# Side-chain swaps in a minibinder against an actinomycete polyketide cyclase

Target, a polyketide cyclase from Actinomycetes: MIRATARSAAQPELLWRLASDVEHWGDRLPTVDSVRPLDGASHGGPTCAGSRFEVRQPGLPRAVWEVTEWREGRTFTWVSTTPGVRSTATHTVAADGAGSRLELSLEWTGALAWALRLAIGRKAQGMVETEAETFARLAEQA

Starting minibinder, 67 residues: DKFSEEVLKIIFEHGEKLIKTARKVKEETGSKDPVKLGKLTAREVFGKDNKPAELVAINAAKEIVKE

A model of the two together, with the target as the first chain:
């Protein structure tokens, strides 16, 4: 399992708004080229369980991620499935002292999960760390 | 690197076929050796030497023999 945590001086509500607005990650993260809502993620509608997104990231194949759990202001989980690999990522925001923290996890399961870890495990750890730090810093500047 | 990029491509483009073929090769040979199974599997799917495919197939075979 890949994990990263970043603390922010910002309030949890602001950190959550930035991190949970996945459609705009391409404008916020160096690790994401674009996120395009699919189907029921119609413009103006809230993200929820069942919301699907096309995600493009530098050096990675295009992927479709589906939200499987959404707890507004707190956490969301989404899953991407490819042959032999199920990718599960969770984004959690919590109060931390006078500020907040963002906790990220990424897990790969399935017959090819070990091969994927060998191929891109270090790259993925770095990307998750960059994502957490970037949102934490952006929240402090807002 | 280039090797890691090719492994990633093989997983996403050929992973299902490699898993299915590895199971078939396991049944046909009766082998429990993941390295042997993976090499045979990659050769069957690609028809030639393909080291990235071989790595993917060996790792698939390691999981399959545990079933």
């Amino acid at each position: 399992m890949i994990r990263a945590t970043a603390r922010s001086a910002a309030q949890p509500e602001l950190l959550w708004r930035l991190a949970s607005d996945v459609e705009h990650w391409g404008d916020r993260l160096p690790t994401v080229d674009s996120v395009r809502p699919l189907d029921g993620a119609s413009h103006g509608g809230p993200t929820c369980a069942g919301s699907r997104f096309e995600v493009r990231q530098p050096g990675l194949p295009r992927a479709v991620w589906e939200v499987t759990e959404w707890r507004e202001g707190r956490t969301f989980t989404w899953v991407s499935t490819t042959p032999g690999v199920r990718s599960t990522a969770t984004h959690t925001v919590a109060a931390d002292g006078a500020g907040s923290r963002l906790e990220l996890s990424l897990e790969w399961t399935g017959a090819l999960a070990w091969a994927l870890r060998l191929a891109i495990g270090r790259k993925a750890q770095g990307m998750v760390e960059t994502e957490a730090e970037t949102f934490a810093r952006l929240a402090e500047q807002a | 690197d280039k090797f890691s990029e090719e492994v990633l491509k093989i997983i996403f483009e050929h992973g299902e076929k490699l898993i299915k073929t590895a199971r078939k090769v396991k049944e046909e040979t009766g082998s429990k050796d993941p390295v042997k199974l993976g090499k045979l599997t990659a050769r069957e799917v690609f028809g030639k030497d393909n080291k990235p495919a071989e790595l993917v197939a060996i790792n698939a075979a390691k999981e399959i023999v545990k079933e």

The site comprised a largely nonpolar target helix (A113 to I120), the loop leading into it (G110 to L112), and neighbouring segments around P61 and T82. The binder met it with helices 1 and 3. All structures and binding effects described here, however plausible, were computed rather than measured. Each mutant was made from, and compared with, the best design so far, called the baseline. Swaps always refer to binder residues.

## L8F+I19L+A60I

Binder L8 lay against target I120, I19 touched target A111 and L112, and A60 only grazed that same pair. Here L8F+I19L+A60I sharply lowered predicted binding. The mutant could not be placed reliably on the target, leaving no contacts to show which swap was responsible.

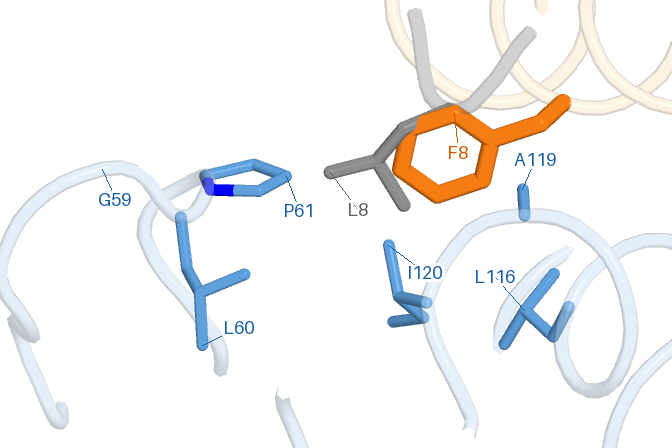
L8F near target P61, L116 and I120, with the old side chain gray, the new one orange and target residues blue. Here and below, any dashes link polar atoms that lie close in one sampled model; a bond that most other predictions lack is treated as absent in the text.

## L55F

L55F enlarged a helix 3 leucine that scarcely reached target L118. Binding to the target rose, per the model. The phenylalanine rested against L118, suggesting that its ring bridged a gap left by leucine and buried more nonpolar surface. This mutant became the baseline.

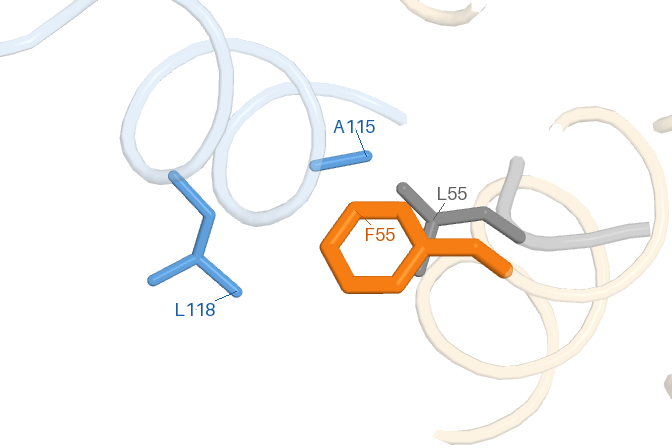
L55F beside target A115 and L118.

## F12I+N59A+A60I

Binder F12 contacted target P61, T82 and L116, N59 met target A115, and A60 brushed target A111 and L112. Judged against the baseline, F12I+N59A+A60I conferred greatly diminished predicted binding. No dependable bound structure emerged, and the three effects could not be separated.

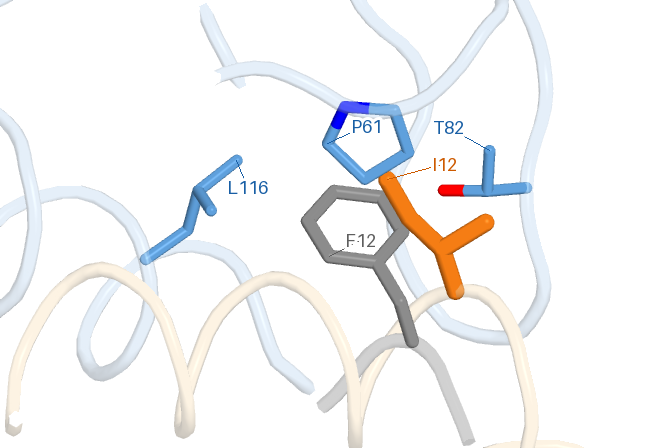
F12I with target P61, T82 and L116.

## I11N+F55W+E63V

Binder I11 sat among target L112, A115 and L116, while F55 touched target L118 and E63 touched target A111. In this model, I11N+F55W+E63V appeared to leave the binder much worse at binding. Its placement became uncertain. Burying a polar amide among the nonpolar neighbours of position 11 was a plausible cost, although the other swaps may have contributed.

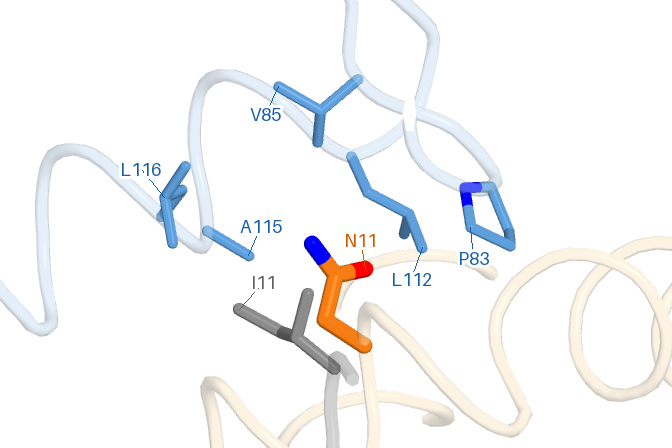
I11N among target L112, A115 and L116.

## I19Q

I19Q replaced a helix 1 isoleucine that covered target A111 and L112. Benchmarked against the baseline, the mutant ranked far lower for predicted binding. The model found no convincing way to dock it. Because this swap stood alone, it suggested that the target loop needed a hydrophobic partner here, a role that glutamine fills poorly.

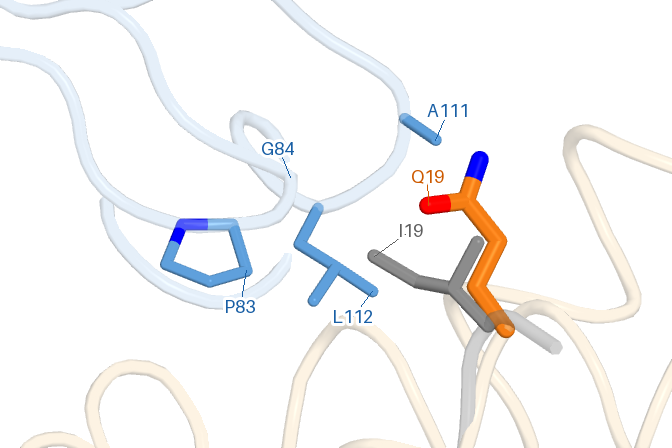
I19Q near target P83, G84, A111 and L112.

## K20S+K36E+N59S

Binder K20 in helix 1 and K36 in helix 2 had no consistent target contact, whereas N59 in helix 3 touched target A115. Here K20S+K36E+N59S greatly raised predicted binding, and all three swaps joined L55F in the baseline.

S59 hydrogen-bonded to the backbone of target A111 and A115 and nestled against L112, W114 and A115. Binder F55 and K62 also gained contact with target W114, and V56 with target L112. The short serine probably let helix 3 settle closer while its hydroxyl engaged the target's main chain, though the two lysine swaps could also have helped.

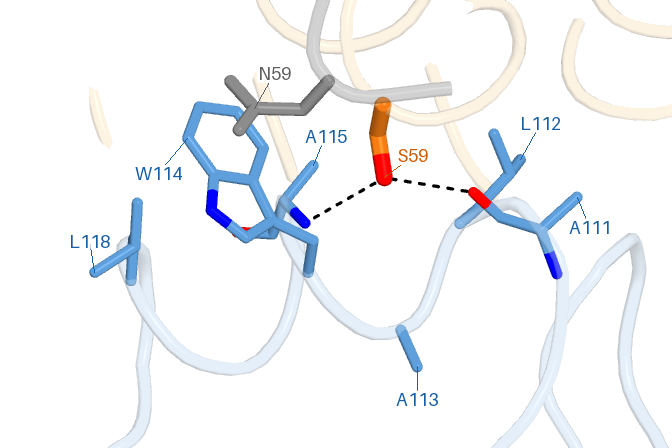
N59S alongside target A111, L112, W114 and A115.

## I11S+F12M+F55Y

Binder I11 contacted target L112, A115 and L116, F12 met target P61 and T82, and F55 now spanned target W114, A115 and L118. With I11S+F12M+F55Y, binding dropped steeply, per the model. S11 made only glancing contacts, M12 kept both partners, and Y55 lost A115. The hydrogen bond from binder S4 to target A119 also disappeared. Lost packing at position 11 was a likely contributor, but was not tested alone.

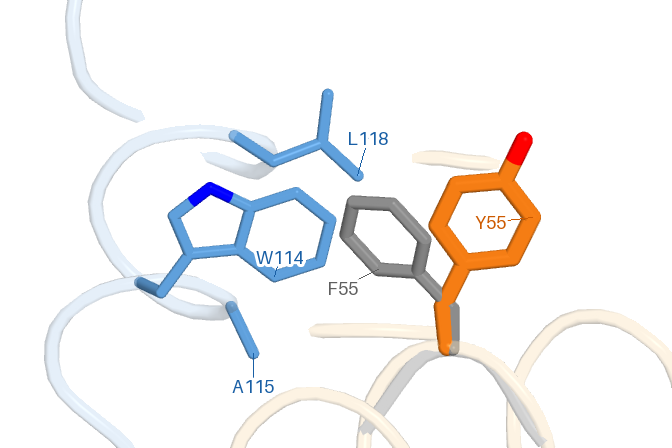
F55Y with target W114, A115 and L118.

## F12I+F55E+S59A

These swaps replaced the binder rings lying on target P61 and T82 (F12) and on the target helix (F55), along with the serine bonded to the target backbone. Relative to the baseline, F12I+F55E+S59A conferred much weaker predicted binding. I12 retained its partners, but E55 hardly reached target W114 and L118, A59 lacked the hydrogen bonds, and binder K62 lost W114. The contacts pointed to helix 3 without singling out either swap there.

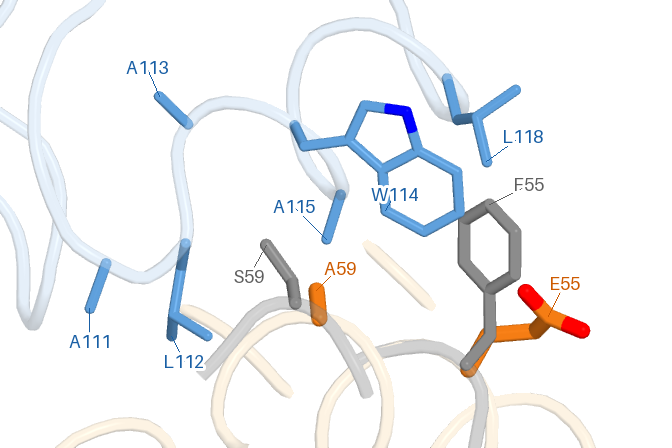
S59A and F55E facing target A111, W114, A115 and L118.

## I11F

I11F put an aromatic ring where isoleucine had fitted against target L112, A115 and L116. In this model, the swap appeared to leave the binder far worse at binding. F11 kept L112 and L116 and reached target T82, P83 and V85, but lost A115, while binder S4 stopped packing against target A119. The ring may have been too bulky, shifting helix 1 away from the target helix.

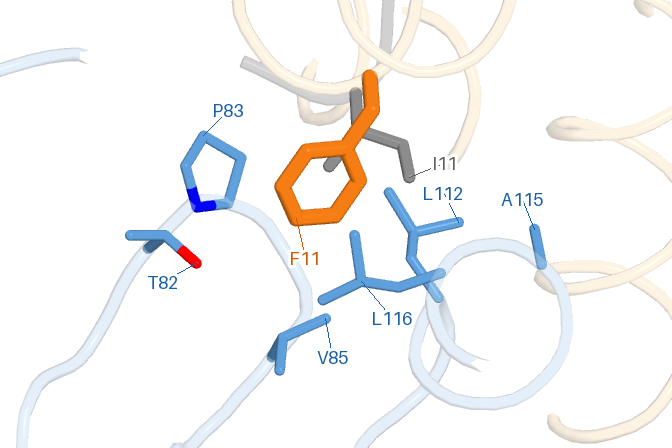
I11F amid target T82, P83, V85, L112, A115 and L116.

## F12W

F12W enlarged the binder ring that lay over target P61 and T82. Set against the baseline, the mutant ranked about equally for predicted binding. W12 kept the same partners, and binder L8 gained contact with target I120. The position seemed to have room for a larger ring without rewarding it, and the baseline retained F12.

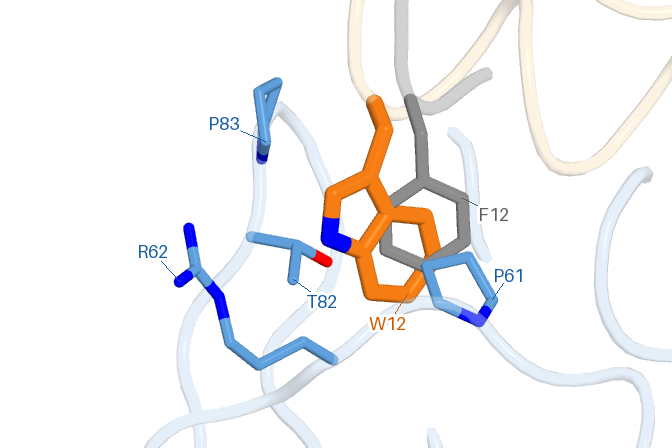
F12W beside target P61, R62, T82 and P83.

## S59A

S59A, now made alone, removed the hydroxyl that bonded to the backbone of target A111 and A115. Here the swap lowered predicted binding by a wide margin. A59 still touched target W114 and A115 but lost both hydrogen bonds and the L112 contact. A new contact between binder L8 and target I120 did not compensate. Small size alone therefore seemed insufficient, and the hydroxyl was probably central to the value of serine.

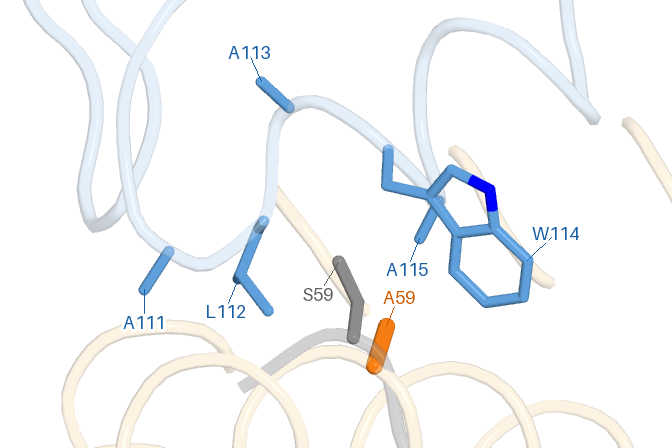
S59A next to target A111, L112, W114 and A115.

## E16D+A60I+E63D

Binder E16 touched target P83, E63 touched target A111, and A60 shared a main-chain hydrogen bond with A111. When E16D+A60I+E63D was tried, modelled binding dropped heavily. Both aspartates kept their partners, whereas I60 pressed on target L112 and lost the hydrogen bond. Binder I19 lost A111 and L112, and S59 lost L112. The isoleucine may have pushed the target loop away, although shortening the acidic side chains could also have mattered.

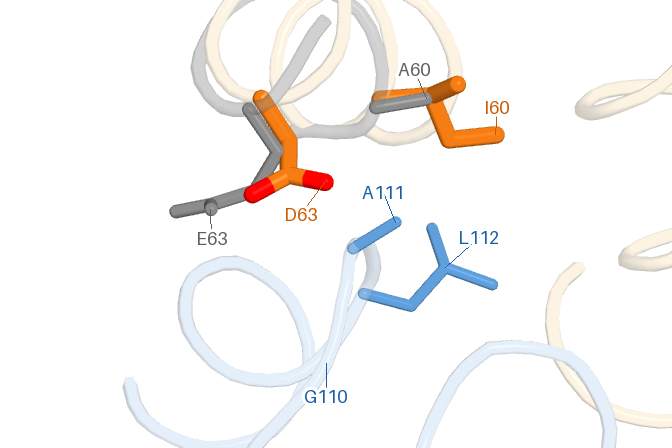
A60I and E63D by target G110, A111 and L112.

## I58W

I58W altered a helix 3 residue that only skimmed target W114. Judged against the baseline, it conferred diminished predicted binding. W58 reached target L118, but binder F55 and S59 both lost contact with W114. The large indole apparently gained its contact at the expense of more useful packing nearby.

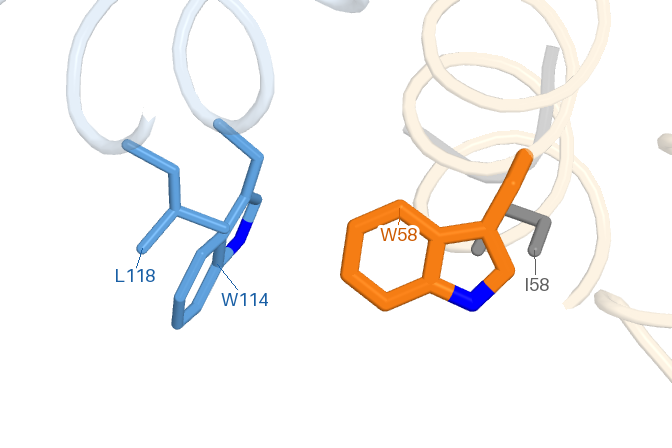
I58W near target W114 and L118.

## A60M

A60M lengthened the side chain of the binder alanine whose backbone bonded to target A111. In this model, it appeared to leave the binder much poorer at binding. M60 touched target A111 and L112, but the hydrogen bonds to A111 from both position 60 and S59 were gone. Binder F55 also lost target W114, and V56 lost target L112. Methionine probably acted as a wedge between helix 3 and the loop.

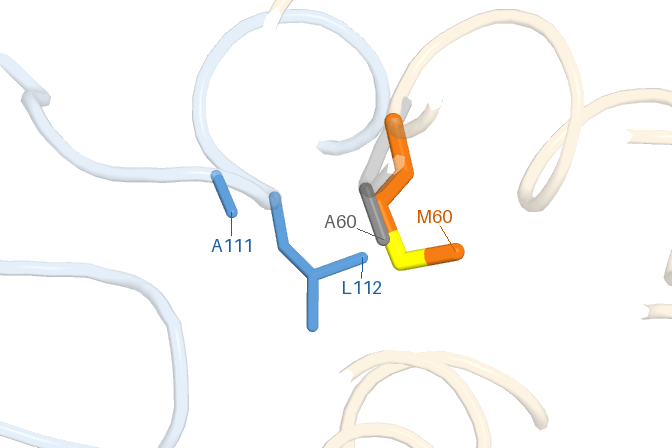
A60M against target A111 and L112.

## A60V

A60V made a smaller, branched addition to the same alanine beside target A111. Benchmarked against the baseline, this mutant ranked far lower for predicted binding. V60 contacted target L112, and the same hydrogen bonds and neighbouring contacts were lost as with methionine. Together with the isoleucine mutants, this suggested that even modest extra bulk prevented the two backbones from meeting.

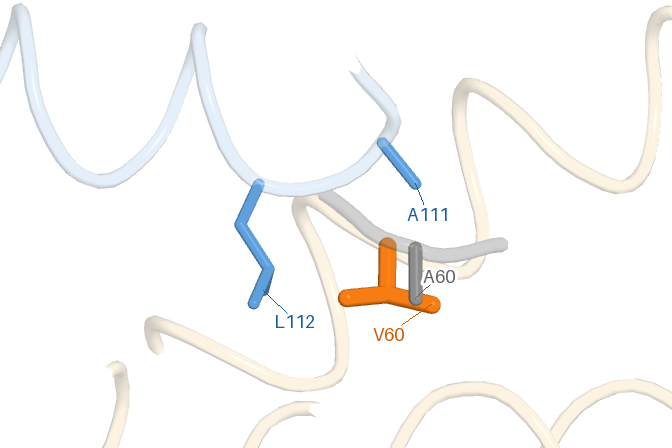
A60V with target A111 and L112.

## L8Y

L8Y replaced a helix 1 leucine that touched target P61 in the baseline. Here the swap strongly lowered predicted binding. Y8 kept P61 and added target L60, L116 and I120, so the contacts did not explain the loss.

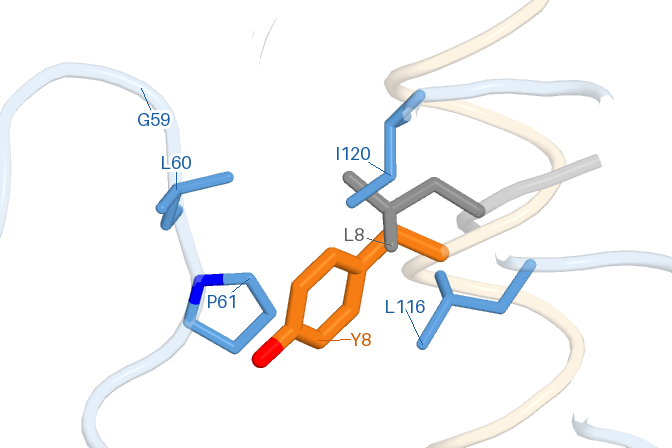
L8Y among target L60, P61, L116 and I120.

## The final design

The best design carried K20S+K36E+L55F+N59S. It ranked far above the start for predicted binding, and its interface was modelled with confidence.

Final sequence: DKFSEEVLKIIFEHGEKLISTARKVKEETGSKDPVELGKLTAREVFGKDNKPAEFVAISAAKEIVKE

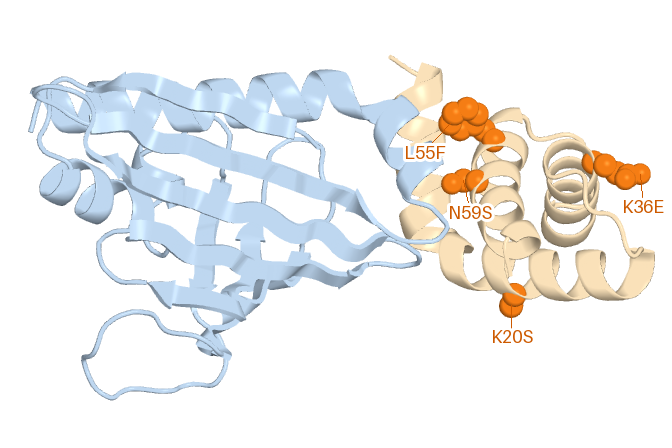
The final complex, with the target pale blue, the binder pale orange and the side chains that differ from the start as orange spheres.

## What the target wanted from a binder

On binder helix 3, the predictions favored a close approach to the target backbone. That meant serine at 59, bonding to target A111 and A115, and alanine at 60, apparently leaving room for a main-chain hydrogen bond. Phenylalanine suited position 55, where it covered target W114, A115 and L118, with binder V56, K62 and E63 completing this face.

On helix 1, they favored medium-sized aliphatic side chains: L8 by target P61, I11 among target L112, A115 and L116, and I19 over target A111 and L112. Position 12 accepted phenylalanine or tryptophan, and binder S4 supplied a hydrogen bond to the backbone of target A119.

The predictions argued against aromatic rings at binder positions 8 and 11, tryptophan at 58, extra bulk at 60, glutamine at 19 and removal of the hydroxyl at 59. Polar residues at 11 and 55 also fared badly, though only in combined mutants. Larger side chains often reached more target residues yet ranked lower, so added contacts looked worthwhile only where the existing packing and hydrogen bonds survived.